The target is Immunity protein 35 of a polymorphic toxin system, from Nocardia.

Target sequence: MAAVDTMDIHAYPTECTTPVTLAEAERLTERYLSFDDDAGRGIANRITEFDTCFVVVAIFTPPPATENRTPPSPLPIGGTVSTIDKATGAITLWPTYPPDLVAEHHAAAVRTNRLIIEETWPASS

Starting minibinder sequence: SEGLRIFRKFLRISRLFQLLFLEMLRELYETDRELYDFFFDNRDELMDLYDEILNRFFQEHLFEEDDDDLEAYVSDDVEEYMEEVLERKRAQ

Modelled complex:
């Protein structure tokens, strides 16, 4: 709990209007966090707004049921989890944590100046 | 830029990995409920292992230029992941 909250969190720059609104978060998600074949694979991004960020989760939806054959599926929500910082539009990639937990960590990093906005996306070189 | 391209490749690989893993879980729900329940009951530990395997897979395929092969690579790694989980639980 406390130890994770003391680590620096790195965010990478986007081209956006700030402060980021929900509409802008949707545009950023489409531009940075989406792929052309997502819909064909049943992948959709779910955006949830929190105090300091939007949390974006890639949700894998099963194909539409043709017979309403729906056994309960206790599968966890999830795929990759990202945040879009409201003040800067910068994007952070997170482990697959619940969105509420991610938002709590993001807000803590903002309050304690541990959210580091990088000038560039990381490169392999 | 190259940094953004690399980030998006990592994101795409992680999505493919997650998709294949969830498809395997859905299949288990119908064919082997006991094994499905095992994975579901231990999902927090499995998420930690999943992150470890995903990072290893990313490092091994970071410089691949052809995205068409990614599903094959991810499928093999998902199978390895599930076997590692089963081995760990049998050892307990």
């Amino acid at each position: 709990m406390a130890a994770v909250d003391t680590m620096d969190i790195h965010a990478y720059p986007t081209e956006c209007t700030t402060p980021v609104t929900l509409a802008e978060a949707e545009r950023l998600t489409e531009r940075y966090l989406s792929f052309d074949d997502d819909a064909g694979r049943g992948i959709a991004n779910r955006i949830t707004e929190f105090d300091t960020c939007f949390v974006v989760v890639a949700i894998f939806t099963p194909p539409p049921a043709t017979e309403n054959r729906t056994p309960p599926s206790p599968l966890p929500i999830g795929g990759t989890v990202s945040t879009i910082d409201k003040a800067t539009g910068a994007i952070t990639l997170w482990p697959t944590y619940p969105p509420d937990l991610v938002a709590e960590h993001h807000a803590a990093a903002v309050r304690t100046n541990r959210l580091i906005i990088e000038e560039t996306w990381p490169a392999s070189s | 830029s190259e940094g953004l391209r690399i980030f998006r490749k990592f994101l795409r690989i992680s999505r493919l990995f997650q998709l294949l893993f969830l498809e395997m879980l859905r299949e288990l729900y119908e064919t082997d409920r006991e094994l499905y329940d095992f994975f579901f009951d231990n999902r927090d530990e499995l998420m930690d292992l999943y992150d470890e395997i995903l990072n290893r897979f990313f490092q091994e395929h970071l410089f691949e230029e052809d995205d068409d092969d990614l599903e094959a690579y991810v499928s093999d790694d998902v199978e390895e992941y599930m076997e590692e989980v089963l081995e760990r639980k049998r050892a307990q």

All structures and binding effects here are computed estimates that await testing by experiment.

The first mutant of the starting template combines M47L and E71N. Binder Met47 rests against target Thr96, and binder Glu71 forms a salt bridge with target Arg41. The pair is disfavored by the calculation and dropped. No reliable pose emerges, so contacts cannot show which substitution is responsible.

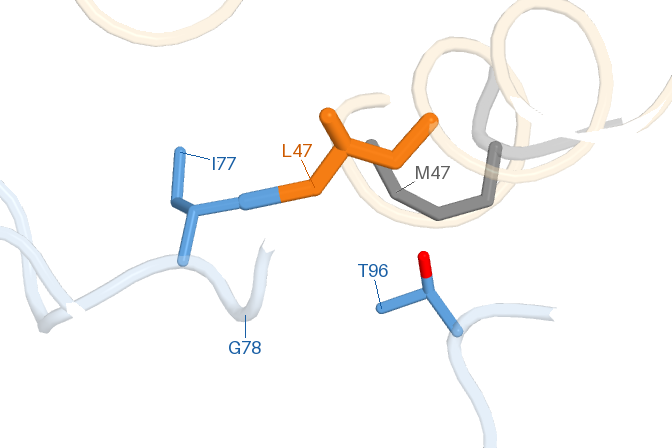
M47L near target Ile77, Gly78 and Thr96, with the old side chain gray, the new one orange and target residues blue. The close-ups each come from a single predicted structure, whose polar contacts are dashed; the description keeps to bonds found in a majority of the models.

R26F replaces a first-helix arginine that grazes target Pro63, while E71W replaces the glutamate paired with target Arg41. Predicted affinity is essentially unchanged, and the template stays. The phenylalanine lies against target Pro62, Pro63 and Pro71, and the tryptophan against Arg41. Added packing may offset the lost salt bridge.

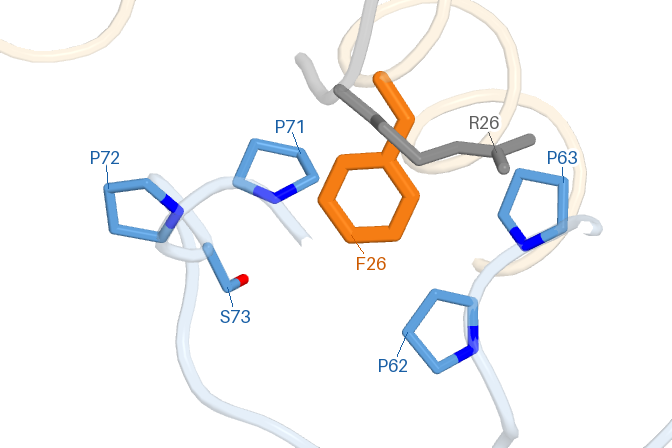
R26F beside target Pro62, Pro63 and Pro71.

L11V shortens a leucine touching target Leu33, Phe35 and Thr80, and F63H alters a loop residue touching target Ser124. The calculation is indifferent, and neither is kept. The valine still reaches target Leu33 and Phe35 and adds Leu93, which may preserve the hydrophobic patch. The histidine finds no lasting partner.

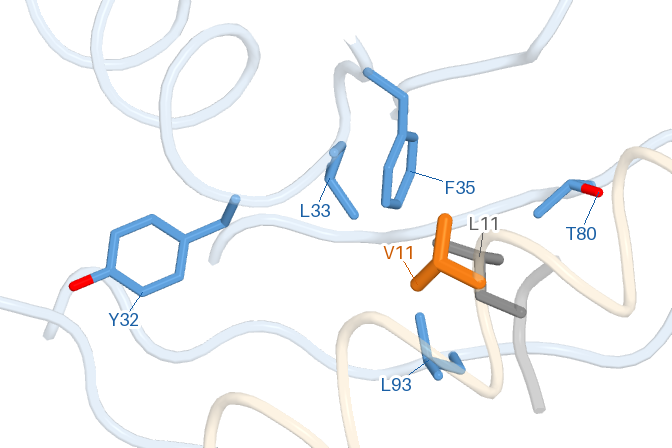
L11V among target Leu33, Phe35, Thr80 and Leu93.

L22Q and M47E put polar groups in place of side chains that contact target Phe60 and Thr96, respectively. This mutant is predicted to bind better and becomes the template. Binder Gln22 hydrogen-bonds to the backbone of target Leu75, Glu47 meets target Ile77, and binder Gln18 gains a bond to the Ile77 backbone. The pair probably helps by engaging this target loop, whose main chain offers polar partners.

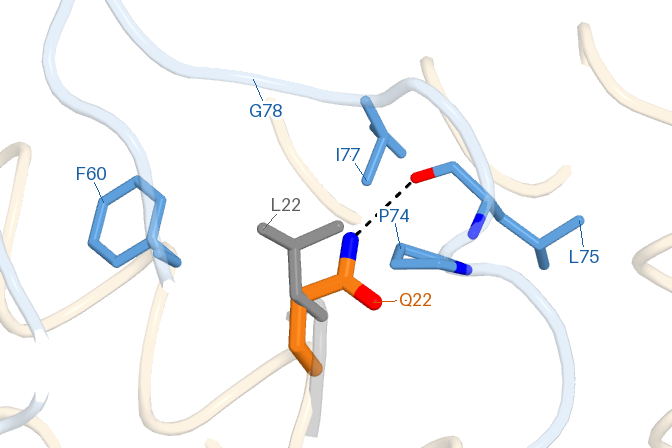
L22Q near target Phe60, Leu75 and Ile77.

F10I changes a ring lying on target Leu93. R15L removes an arginine that pairs with target Asp38 and hydrogen-bonds to Asn45 and the Leu33 backbone. Predicted affinity falls, so the template stands. The isoleucine makes no steady contact, and the leucine touches only target Ile43. Loss of the arginine's polar network is the likely cost, since a hydrocarbon cannot reproduce it.

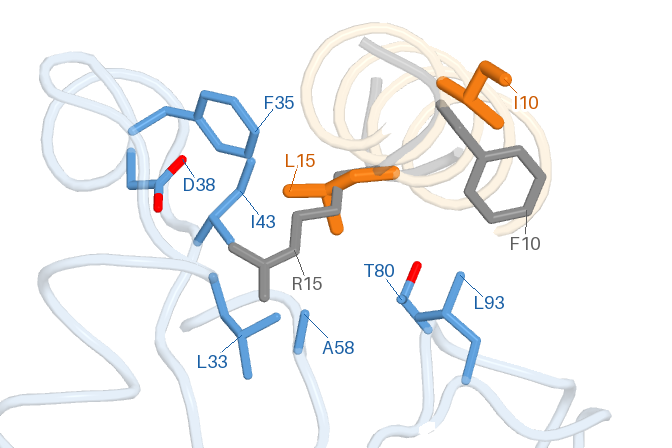
R15L and F10I with target Leu33, Asp38, Ile43 and Leu93.

R26Y and R43A replace arginines lying against target Pro71 and Pro76, respectively. Together they are predicted to stabilize the complex, and both are carried forward. The tyrosine contacts target Pro62, Pro71 and Pro72, while the alanine only brushes the target. Binder Gln18 and Gln22 lose their bonds to the target backbone. Aromatic faces suit proline rings, but the earlier mutant containing R26F brought no gain, so the hydroxyl or the removal of binder Arg43 may also matter.

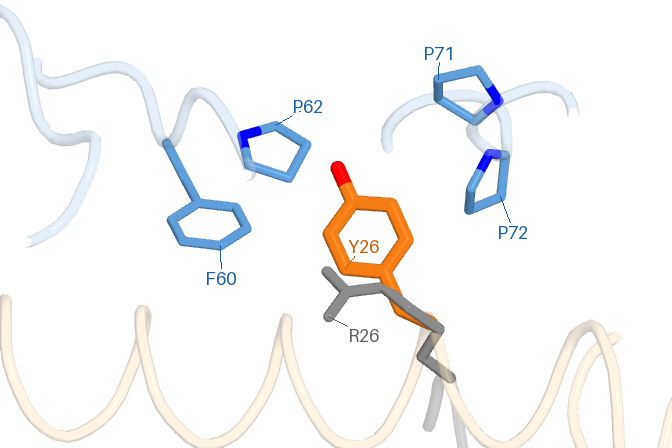
R26Y with target Phe60, Pro62, Pro71 and Pro72.

In R12K with E23V, the original arginine leans on target Phe35 and pairs with Asp37, close to the like-charged Arg41, while the glutamate has no regular partner. The mutant is predicted to bind far more weakly and is set aside. Lysine keeps the Phe35 contact but not the salt bridge, and valine stays unengaged. Arginine's reach and flat guanidinium group may matter beyond its charge, although the valine could share the blame.

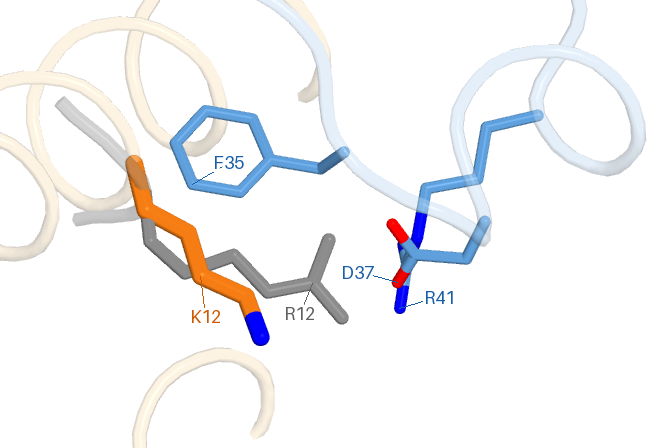
R12K beside target Phe35, Asp37 and Arg41.

R8Y replaces an arginine that touches target Phe35 and hydrogen-bonds to the backbone of Arg31, Tyr32 and Ser34. E30D shortens a glutamate paired with target Arg69. The calculation strongly disfavors the combination, leaving the template in place. The pose is too uncertain to interpret, though tyrosine is chemically ill equipped to bridge backbone carbonyls as arginine does.

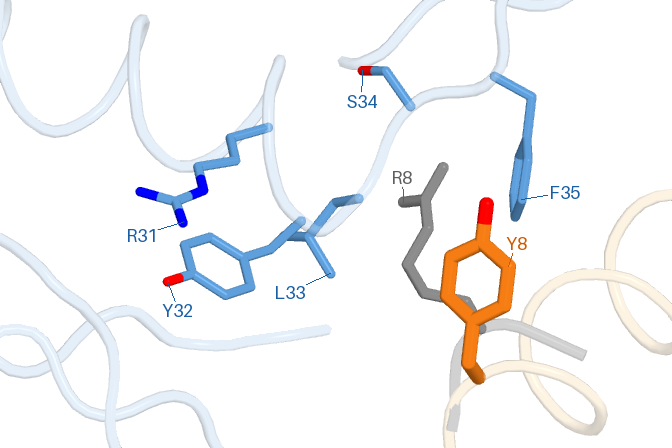
R8Y, laid onto the template's pose, near target Arg31, Tyr32, Ser34 and Phe35.

L4E and Y29M alter opposite ends of the first helix, where the leucine touches target Tyr32 and Trp121 and the tyrosine touches target Pro72. Predicted affinity falls sharply, and both are discarded. The glutamate pairs with target Arg31 but leaves Trp121, the methionine stays on Pro72, and binder Arg15 loses its bond to target Asn45. The new salt bridge may be a poor exchange for nonpolar packing.

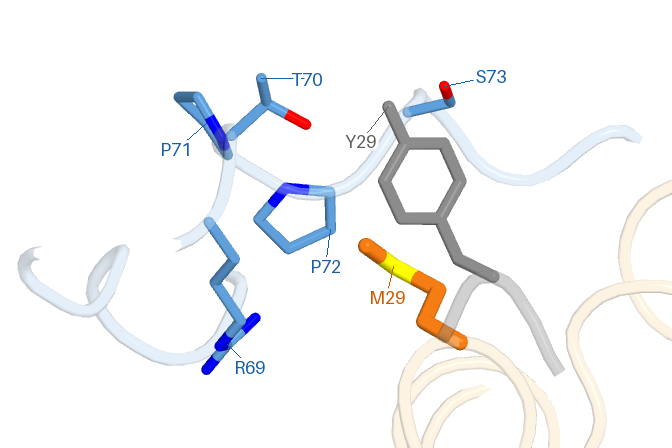
Y29M alongside target Pro71, Pro72 and Ser73.

L19E and Y50K introduce charges where a leucine meets target Arg41 and Phe60 and a second-helix tyrosine covers target Ile77 and Gly78. The result is predicted to bind much worse and is not adopted. Binder Glu19 pairs with target Arg41, but binder Glu71 loses that same partner, and the lysine makes no lasting contact. The mutant seems merely to relocate a salt bridge while giving up the tyrosine's packing.

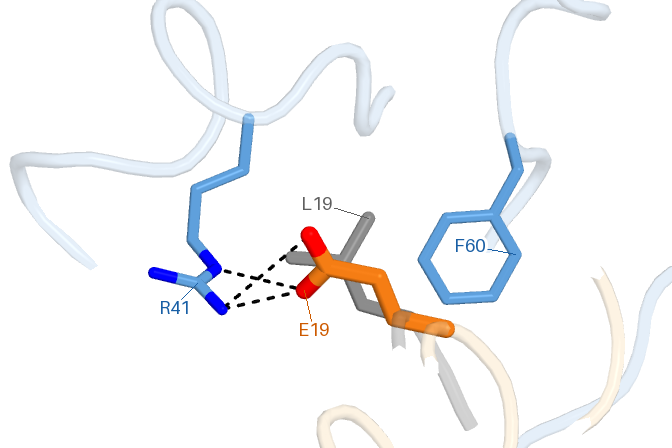
L19E next to target Arg41 and Phe60.

S14R lengthens a serine that scarcely reaches target Thr80, and F58L changes a residue with no steady target contact. Predicted affinity rises, making this the new template. The arginine hydrogen-bonds to the backbone of target Trp94, and binder Leu4 and Phe7 settle against target Tyr12 while giving up other contacts. The backbone bond is a plausible cause, though binder Leu58, still off the interface, could act through the fold.

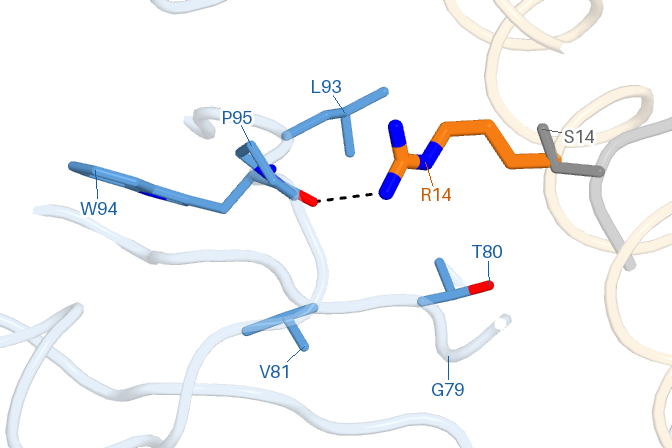
S14R near target Thr80, Leu93 and Trp94.

Q18L replaces a glutamine that lies on target Gly78 and Gly79 and hydrogen-bonds to Thr80 and the Ala58 backbone. Y26F removes the hydroxyl from a ring touching target Phe60, Pro62 and Pro71. These substitutions are predicted to destabilize the complex greatly and are dropped. The leucine only skims the surface, the phenylalanine shifts to target Pro72, and the contacts with target Tyr12 disappear. Losing the amide's hydrogen bonds probably contributes.

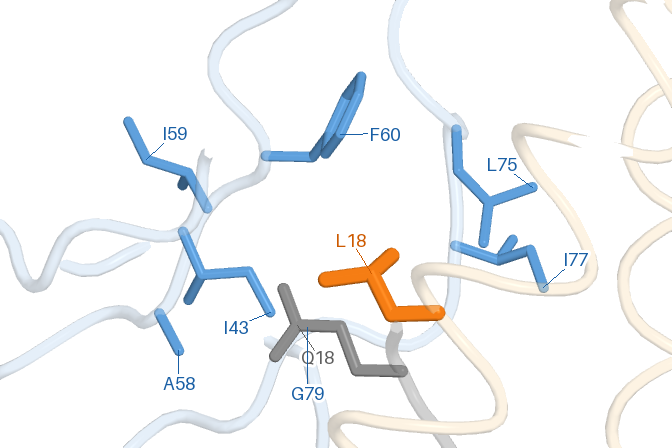
Q18L among target Ile43, Ala58, Phe60 and Ile77.

D48E extends an aspartate with no regular target partner, while Y50K again replaces the ring over target Ile77 and Gly78. Much weaker binding is predicted, and the template is retained. Neither new side chain engages the target, and the contacts with target Tyr12 are lost. Both mutants containing Y50K fare alike, which points to the tyrosine's packing, though neither isolates it.

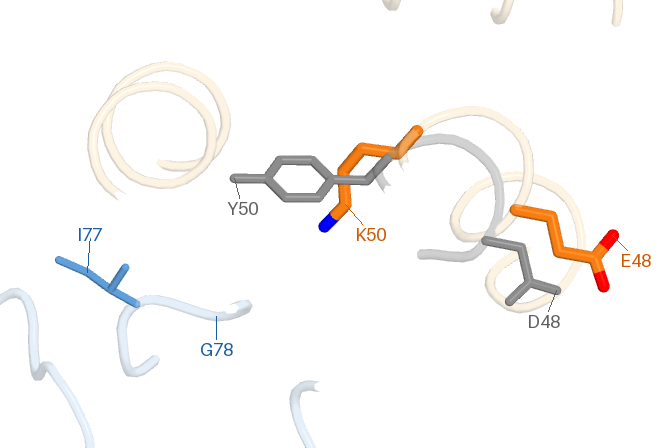
Y50K and D48E with target Ile77 and Gly78.

F10I returns, now with E23L. In this template the phenylalanine touches target Leu93 and Trp121, and the glutamate touches target Phe60. Predicted affinity holds about level, so nothing is carried forward. The isoleucine keeps Trp121 and the leucine keeps Phe60. This tolerance suggests that R15L was the costlier part of the earlier F10I mutant.

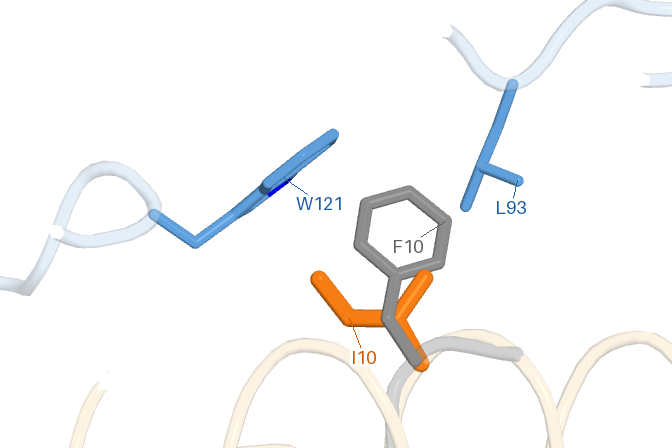
F10I beside target Leu93 and Trp121.

L4E is next paired with Q59G. The leucine contacts target Tyr12 and Tyr32, its backbone bonding to Tyr12, while the glutamine has no steady target contact. The mutant is predicted to bind worse and is passed over. The glutamate keeps Tyr12 and again pairs with target Arg31, but leaves Tyr32. Lost aromatic contact may be responsible, and glycine may also loosen the binder's second helix.

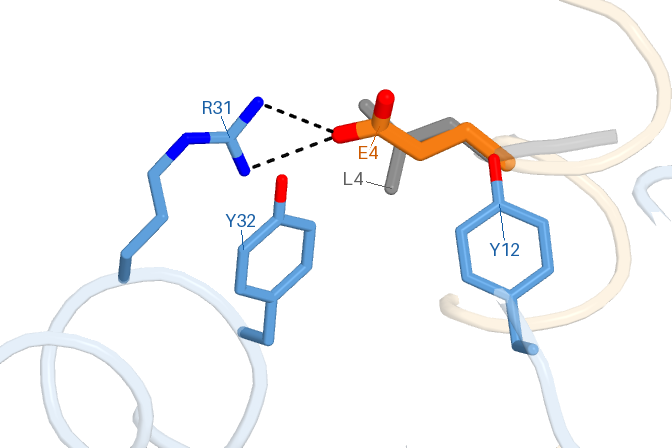
L4E among target Tyr12, Arg31 and Tyr32.

Q18Y replaces the glutamine bonded to target Ala58 and Thr80, and Y26I replaces the ring against target Phe60, Pro62 and Pro71. The pair is heavily disfavored by the calculation and is not kept. The pose shifts: binder Tyr18 meets target Phe60 and Leu75 and bonds to the Pro76 backbone, while the isoleucine retains only Pro71. A bulky ring may not fit the glutamine's site, and isoleucine appears to cover the prolines less well.

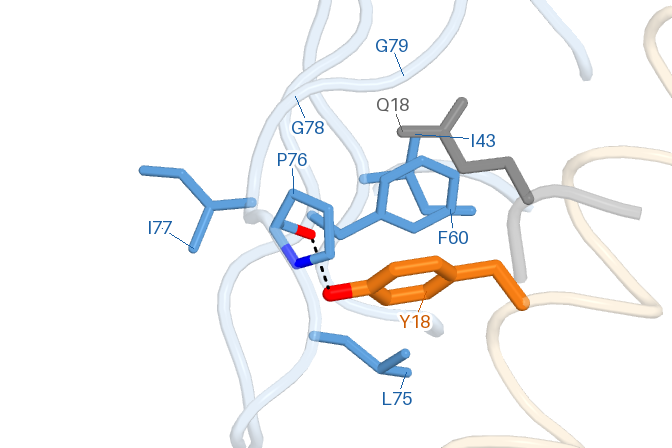
Q18Y near target Phe60, Leu75 and Pro76.

The best design overall carries S14R, L22Q, R26Y, R43A, M47E and F58L. Its interface is modelled with confidence, and it is predicted to bind far more tightly than the starting design.

Final sequence: SEGLRIFRKFLRIRRLFQLLFQEMLYELYETDRELYDFFFDNADELEDLYDEILNRFLQEHLFEEDDDDLEAYVSDDVEEYMEEVLERKRAQ

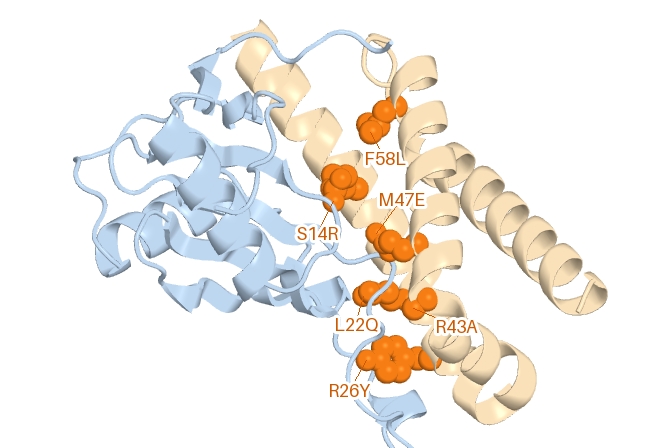
The final complex, with the target pale blue, the binder pale orange and the substituted side chains as orange spheres.

The predictions favor a long first helix that mixes nonpolar packing with hydrogen bonds to the target's backbone. Binder Leu4, Phe7 and Leu11 cover the patch around target Tyr12, Tyr32, Phe35 and Leu93, with smaller hydrophobic residues apparently tolerated at binder positions 10 and 11. Arginine suits binder positions 8 and 14 for backbone bonds, and 12 and 15 for pairing with target Asp37 and Asp38. Glutamines at binder positions 18 and 22, with Glu47 and Tyr50 from the second helix, engage the target from Ile77 to Thr80, while binder Tyr26 covers target Phe60 and nearby prolines.

Because the substitutions come in pairs, individual preferences remain inferences. The calculations argue against replacing binder Arg8, Arg12, Arg15 or Gln18, and against trading the packing at binder positions 4, 19 or 50 for a charge, even where a new salt bridge can form.